The site on this DUF6573 family protein from the Bacillus cereus group poses a mixed chemical problem: its largely helical surface interleaves aromatic and aliphatic side chains with acidic ones. A binder has to cover the oily patches without leaving carboxylates short of water or polar partners. All structures and outcomes here are computed predictions, and none has been measured experimentally.

Target: MNSLFGPAIHTYTRAEAIADGSLIDISNTAKEAGITIPIAITKRVFDFMVDNESEKDPVAMDWKTYDICSMLVYAAKRLPGNSEMLYPIVRICNGEESNVNLKATILGGDNGEPVFTVSLPDED

Starting nanobody: EVQLVESGGGLVQPGGSLRLSCAASGVTFDVFYMGWFRQAPGKGREFVATHINFVRSVRTNYADSVKGRFTISRDNAGNSVYLQMNSLRAEDTAVYYCLFKGRDRYNPPTRSRYWGQGTQVTVSS

The predicted pose of the binder on its target:
């Protein structure tokens, strides 16, 4: 009855979050926008911004991913110094456009390296 | 301001070819997205081909109905994208629209895409 607390507590890692799909690694597309540190988006950002069409077009999804990155770069140049920032972007879903905000956070990765995570403003 | 000019439409016999072009003016980016869509009479606008010109790579996709017959390509020096349409069929008859997205300069958050006015393609005997 006492074996449940105190033994080897496994910390949930960024690598595990990417492996289970809670984060989607977008670093390859981000290089096209000039981001050279690792960057991922949350599953909620992916569903809301990227994989949000009835008809699936991988190239349209690549552009949406690139757009997340390019608008982050644009905003970061104008709001330097914070580990967390909101930035505006146009969301396109089935031909409809809306203005939304995304949240970008710089924190230490699993090895202490700087990493970006992009999430919805109401995500923790 | 981005402005799009489609050209190259016309009347062609079945089995013939056309090359559409879409030129974006008012842009200064190296990275852009172009899509070709079409709308036949009495139907909704449908996906044909998409293209991203990244700095380090090019990505393309085609609707199943045009794979192997249509090829999207890019002007090496310009912001023009082409749709080579071969082995044309009557069901390819439509107004063809280009869609352009670019983000490098003066790209406000409230505007992310531009449509051309369209070019007519008619495939008829």
């Amino acid at each position: 009855m006492n074996s449940l607390f105190g033994p080897a507590i496994h910390t949930y890692t960024r690598a595990e979050a990417i492996a289970d799909g809670s984060l989607i690694d977008i670093s390859n597309t981000a290089k096209e926008a000039g981001i050279t540190i690792p960057i991922a988006i949350t599953k909620r950002v992916f569903d809301f911004m990227v994989d949000n069409e009835s008809e699936k077009d991988p190239v349209a999804m690549d552009w949406k991913t690139y757009d997340i990155c390019s608008m982050l770069v644009y905003a970061a140049k104008r709001l330097p110094g914070n580990s967390e920032m909101l930035y505006p972007i146009v969301r396109i879903c089935n031909g409809e456009e809306s203005n939304v905000n995304l949240k970008a956070t710089i924190l230490g990765g699993d090895n202490g390296e700087p990493v970006f995570t992009v999430s919805l403003p109401d995500e923790d | 301001e981005v402005q799009l000019v489609e050209s190259g439409g016309g009347l062609v016999q079945p089995g013939g070819s056309l090359r559409l072009s879409c030129a974006a003016s008012g842009v200064t980016f190296d990275v852009f997205y172009m899509g070709w869509f079409r709308q036949a009479p009495g139907k909704g606008r449908e996906f044909v081909a998409t293209h991203i010109n990244f700095v380090r790579s090019v990505r393309t996709n085609y609707a199943d109905s045009v794979k192997g017959r249509f090829t999207i390509s890019r002007d090496n020096a310009g912001n023009s994208v082409y749709l080579q349409m071969n082995s044309l069929r009557a069901e390819d008859t439509a107004v063809y629209y280009c869609l352009f997205k670019g983000r490098d300069r003066y790209n406000p958050p409230t505007r992310s895409r531009y449509w051309g006015q369209g070019t007519q393609v008619t495939v008829s005997s």

Numbering runs sequentially along each chain, with no antibody scheme. Swaps are always in the nanobody and are made on the baseline, the best design so far. In the starting model, CDR1 lies against target Val59, Trp63 and Tyr66, CDR2 spans target Glu32 and Asp57 through Tyr66, and CDR3 reaches target Asp67, Met71 and Glu97.

Trial 1 combines p.Phe54Val and p.Ser57His in CDR2 with p.Pro109Tyr in CDR3, and ranks far worse. In the baseline, Phe54 rests against target Glu32 and Tyr66, Ser57 hydrogen-bonds to that glutamate, and Pro109 grazes target Met71. The variant cannot be placed reliably, so lost aromatic surface and a disturbed hydrogen bond are only possible causes.

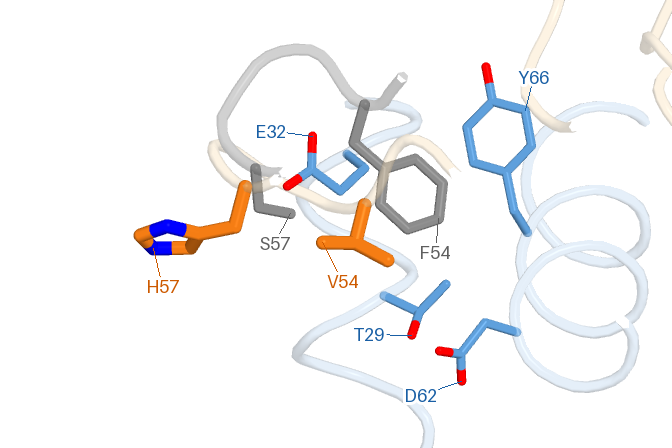
Swaps p.Phe54Val and p.Ser57His overlaid on the earlier pose near target Glu32 and Tyr66, with old side chains gray, new ones orange and target residues blue. In every panel, a dashed line is a polar contact in that particular model; the description keeps to bonds found in a majority of the models.

In trial 2, p.Tyr33Met in CDR1 with p.Arg103Tyr and p.Ser112Asn in CDR3 is predicted to weaken binding greatly. No dependable pose emerges. The swaps remove a ring lying on target Val59 and Trp63 and a salt bridge to target Asp67, either of which could matter; Ser112 only brushes target Glu97.

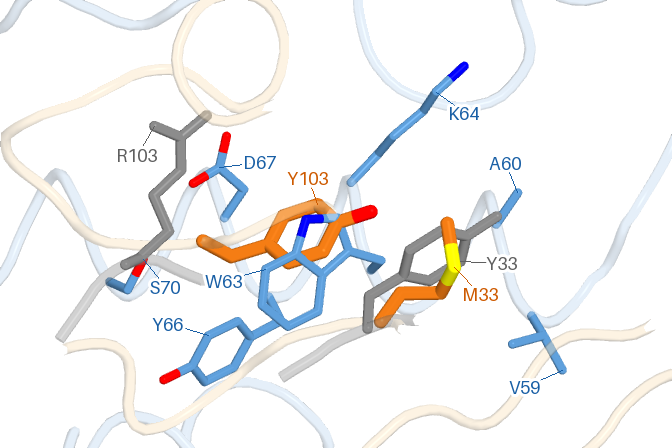
Swaps p.Arg103Tyr and p.Tyr33Met overlaid on the earlier pose, with target Val59, Trp63 and Asp67.

Trial 3 brings p.Ile52Leu in CDR2 together with p.Pro109Phe and p.Ser112Ala in CDR3, and ranks better. Leu52 keeps isoleucine's contacts with target Val59, Asp62 and Trp63, while Ala112 has no lasting partner. Phe109 settles against target Met71 and Tyr74, a sulfur-bearing and aromatic patch well suited to a phenyl ring. Elsewhere, Tyr33 reaches target Ala60, Phe54 reaches target Thr29, and framework Phe47 gains a backbone hydrogen bond with target Glu55. The new ring is a plausible contributor, but no swap is isolated. All three enter the baseline.

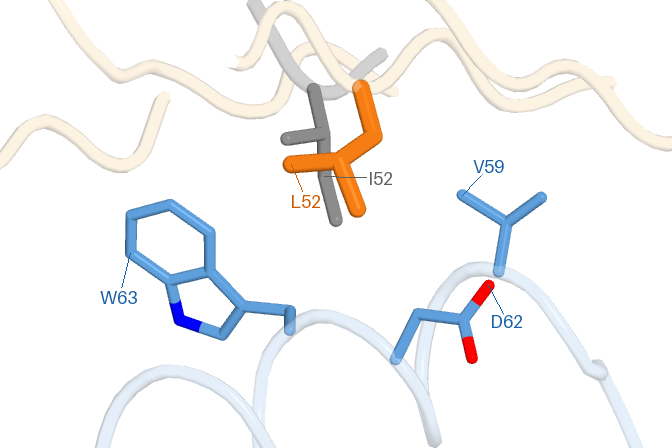
Swap p.Ile52Leu beside target Val59, Asp62 and Trp63.

Trial 4, p.Arg111Gly alone in CDR3, is expected to hurt badly. Arg111 lies against Val90 on a target strand, and without it the complex has no convincing arrangement. That modest contact hardly explains so large an effect; glycine may also loosen the loop.

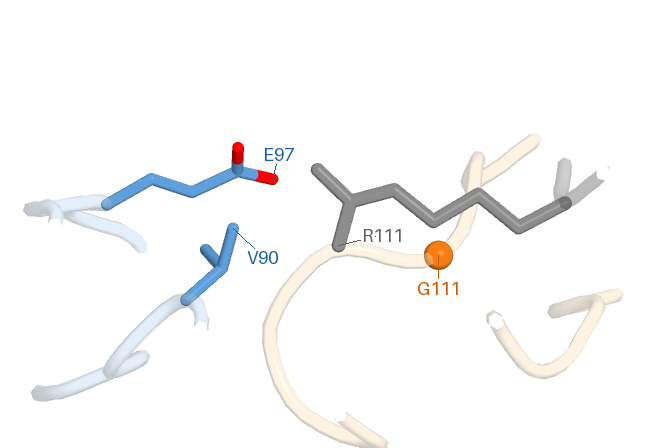
Swap p.Arg111Gly overlaid on the earlier pose, with target Val90 and Glu97.

Trial 5 makes the CDR2 swap p.Arg59Gly and ranks far worse. The baseline arginine hydrogen-bonds to target Thr29 and both leans on and forms a salt bridge with target Asp62. Glycine offers neither reach nor charge, a likely reason the pose becomes uncertain.

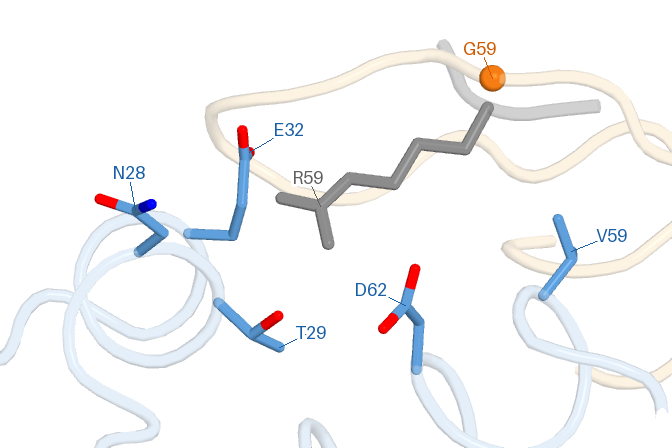
Swap p.Arg59Gly overlaid on the earlier pose, with target Thr29 and Asp62.

For trial 6, the CDR2 swaps p.Leu52Tyr, p.Ser57Arg and p.Arg59Lys are predicted to weaken binding sharply. No trustworthy pose remains. Tyrosine may crowd the space by target Val59 and Trp63, and arginine may be too long to copy serine's bonds to target Glu32. Lysine keeps the charge facing target Asp62 but lacks arginine's broad hydrogen-bonding head.

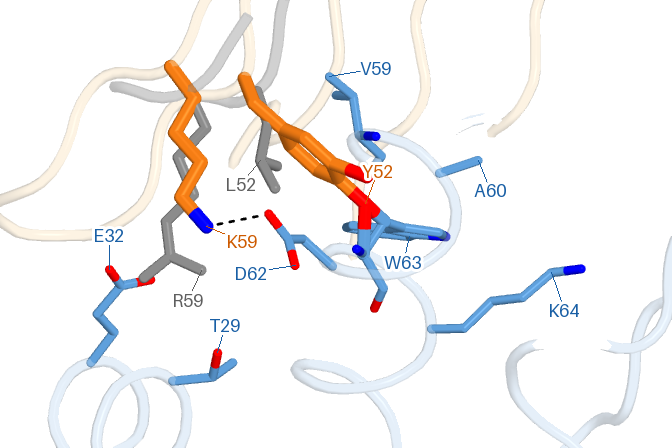
Swaps p.Leu52Tyr and p.Arg59Lys among target Thr29, Val59, Asp62 and Trp63.

Trial 7 joins p.Phe32Ile in CDR1 to p.Leu52Gln and p.Arg56Val in CDR2, and ranks much worse. Nanobody Phe32 only skims target Trp63, though it could support its own loop. Glutamine brings a polar amide to leucine's mostly oily surroundings, and branched valine could strain the backbone that bonds to target Glu32. With the placement unresolved, these remain guesses.

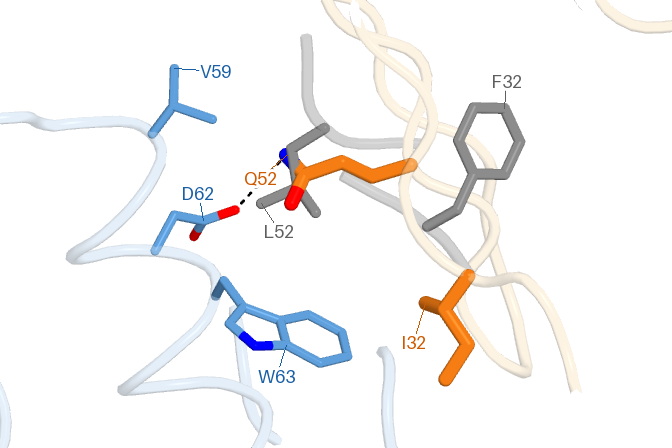
Swaps p.Leu52Gln and p.Phe32Ile near target Val59, Asp62 and Trp63.

In trial 8, p.Gly102Ser, p.Arg103Ala and p.Phe109Tyr, all in CDR3, are expected to hurt severely. The model finds no firm position for the variant. In the baseline, Arg103 lies along target Trp63 and Tyr66 while pairing with target Asp67, and alanine is too short for that job. The other swaps add hydroxyls near target Trp63 and the Met71/Tyr74 patch, so the cause cannot be narrowed down.

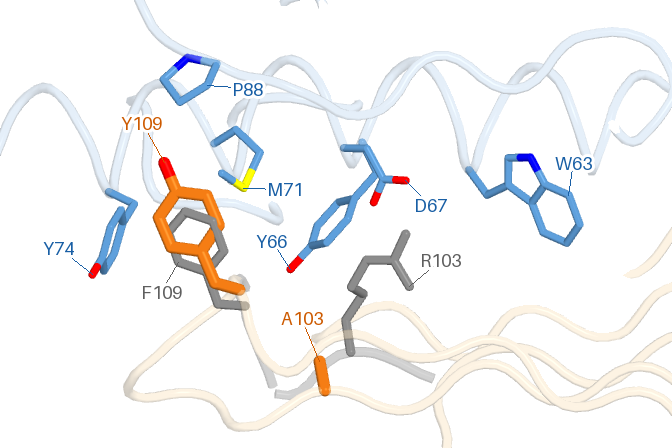
Swaps p.Arg103Ala and p.Phe109Tyr with target Trp63, Tyr66, Asp67, Met71 and Tyr74.

Trial 9, with p.Tyr33Arg in CDR1 and p.Lys101Thr and p.Arg111His in CDR3, ranks far below the baseline. Tyr33 covers target Val59, Ala60 and Trp63, Lys101 also touches that tryptophan, and Arg111 meets target Val90. Trading a ring for a charge and shortening the other side chains may erode this packing, but no credible pose is available to show it.

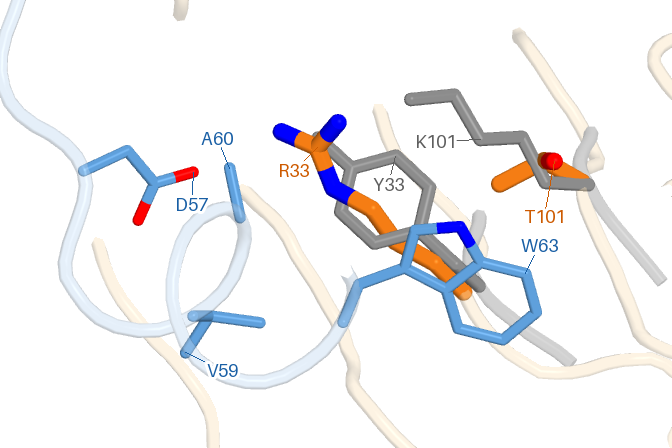
Swaps p.Tyr33Arg and p.Lys101Thr overlaid on the earlier pose, with target Val59, Ala60 and Trp63.

Trial 10 makes the CDR2 swap p.Arg56Asn, which is predicted to strengthen binding. Asn56 keeps the backbone hydrogen bond to target Glu32 while giving up arginine's packing against it, and nanobody Arg59 gains contact with target Val59. Position 56 thus appears to work through its backbone. Asparagine readily adopts turn conformations and may steady the loop, though the contacts do not establish this. The swap joins the baseline.

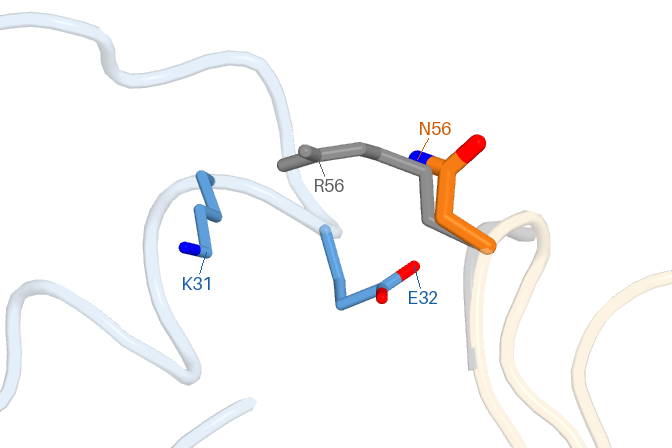
Swap p.Arg56Asn beside target Lys31 and Glu32.

Trial 11 changes CDR2 with p.Leu52Phe, p.Phe54Leu and p.Ser57Asp, and ranks far worse. The nanobody shifts on the target. Phe52 and Arg59 both lose target Val59, and Leu54 retains target Glu32 and Tyr66 but misses Thr29. Nanobody Asp57 scarcely reaches target Glu32, where serine made a hydrogen bond. Repulsion between carboxylates and altered packing could both contribute.

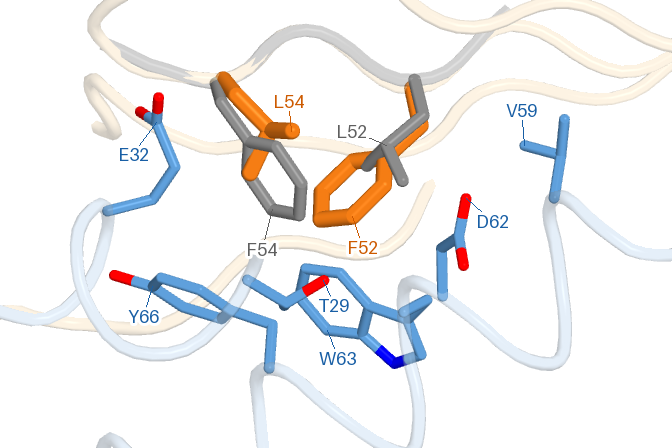
Swaps p.Leu52Phe and p.Phe54Leu with target Thr29, Glu32, Val59, Trp63 and Tyr66.

In trial 12, p.Arg59Lys in CDR2 with p.Arg103Asp and p.Phe109Lys in CDR3 is expected to hurt greatly. The pose is undetermined. Aspartate puts a like charge where arginine paired with target Asp67, and Lys109 brings a charge to target Met71 and Tyr74. Lysine at 59, facing target Asp62, has appeared only alongside other swaps, so its own effect is unknown.

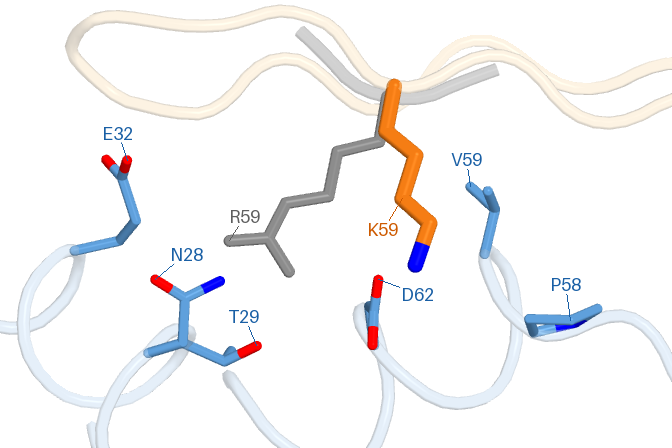
Swap p.Arg59Lys overlaid on the earlier pose, with target Thr29, Val59 and Asp62.

Trial 13, p.Arg113Asn in CDR3, ranks worse. Arg113 forms a salt bridge to target Glu97 in the starting design but in this baseline only grazes it and target Gly95. Asn113 touches target Ile92 and makes a backbone hydrogen bond with Glu97, while nanobody Phe54 picks up target Asp62. These gains do not explain the result; losing positive charge near an acidic surface may outweigh them.

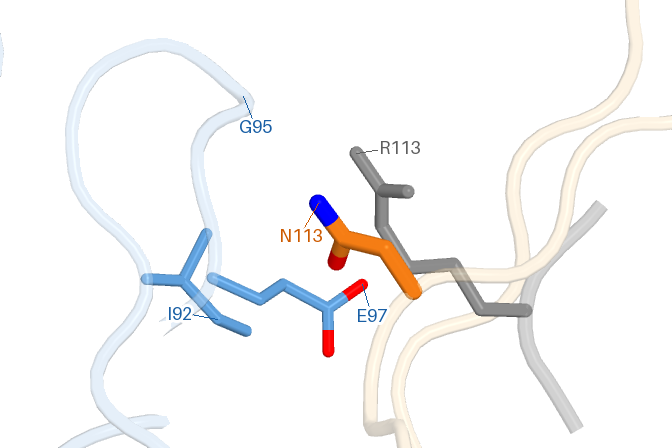
Swap p.Arg113Asn with target Ile92, Gly95 and Glu97.

Trial 14 places p.Arg59Asp in CDR2 and is predicted to weaken binding drastically. A short carboxylate replaces the arginine linking target Thr29, Val59 and Asp62, and no reliable complex results. Repulsion may contribute, but neutral glycine also ranks far worse, pointing to the loss of arginine's own interactions.

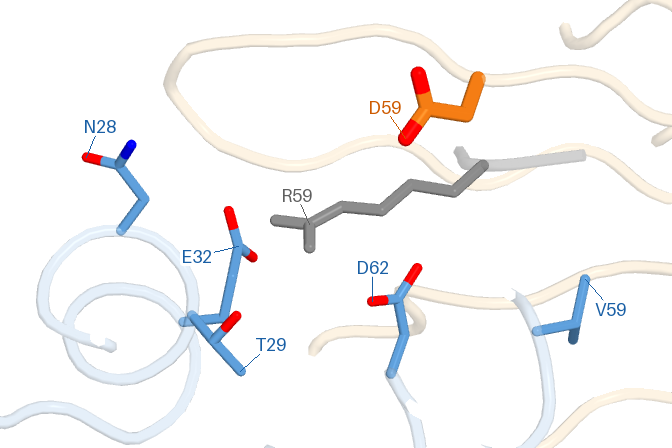
Swap p.Arg59Asp near target Thr29, Val59 and Asp62.

Trial 15 combines p.Thr50Ser and p.Leu52Val in CDR2 with p.Lys101Leu in CDR3, and ranks far worse. Ser50 still hydrogen-bonds to target Asp57 and touches Val59, and Leu101 still meets target Trp63. Val52 loses target Asp62, and Arg59 loses target Val59. Meanwhile Phe54 gains target Asp62, framework Asn61 gains target Pro58, and Arg103 hydrogen-bonds to target Ser70. Looser central packing or the lost lysine charge could be responsible, but the contacts leave the size of the drop unexplained.

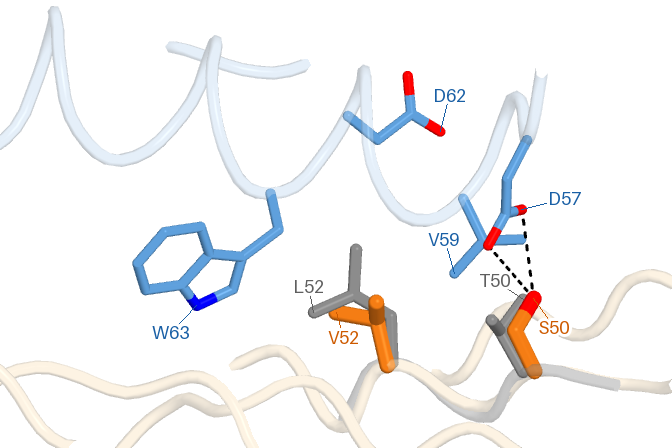
Swaps p.Leu52Val and p.Thr50Ser with target Asp57, Val59, Asp62 and Trp63.

The best design is that of trial 10, carrying p.Ile52Leu, p.Arg56Asn, p.Pro109Phe and p.Ser112Ala. It ranks far better than the start, and its interface is modeled with confidence.

Final nanobody: EVQLVESGGGLVQPGGSLRLSCAASGVTFDVFYMGWFRQAPGKGREFVATHLNFVNSVRTNYADSVKGRFTISRDNAGNSVYLQMNSLRAEDTAVYYCLFKGRDRYNPFTRARYWGQGTQVTVSS

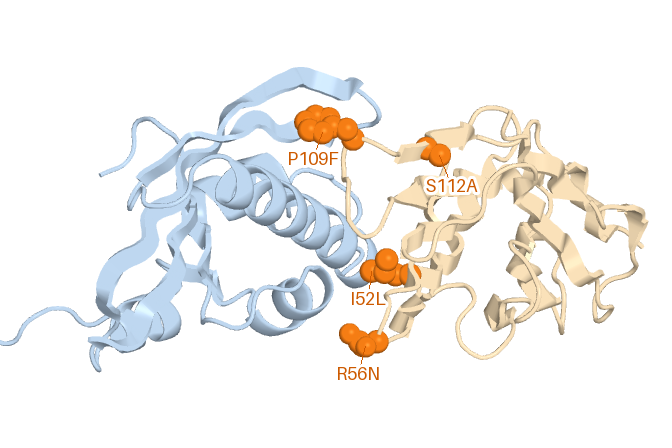
The whole final complex, with the target pale blue, the nanobody pale orange and side chains that differ from the start as orange spheres.

The predictions favor a nanobody that covers target Val59, Trp63 and Tyr66 with a mid-sized aliphatic side chain at 52 and aromatic rings at 33 and 54, supported by Val31 and Lys101. Nonpolar Pro108 and Phe109 extend this cover to target Met71 and Tyr74. Most of these preferences come from grouped swaps and are tentative.

The target's acids call for well-placed partners: arginine at 59 for Asp62, the clearest case, and at 103 for Asp67. Target Glu32 is served by the backbone of Val55 and Asn56 and by small, neutral Ser57, and target Asp57 by Thr50 and Asn61. The predictions argue against carboxylates facing these acids, stripping Arg59 or Arg111 to glycine, and replacing Arg113 with asparagine, even though that swap adds contacts.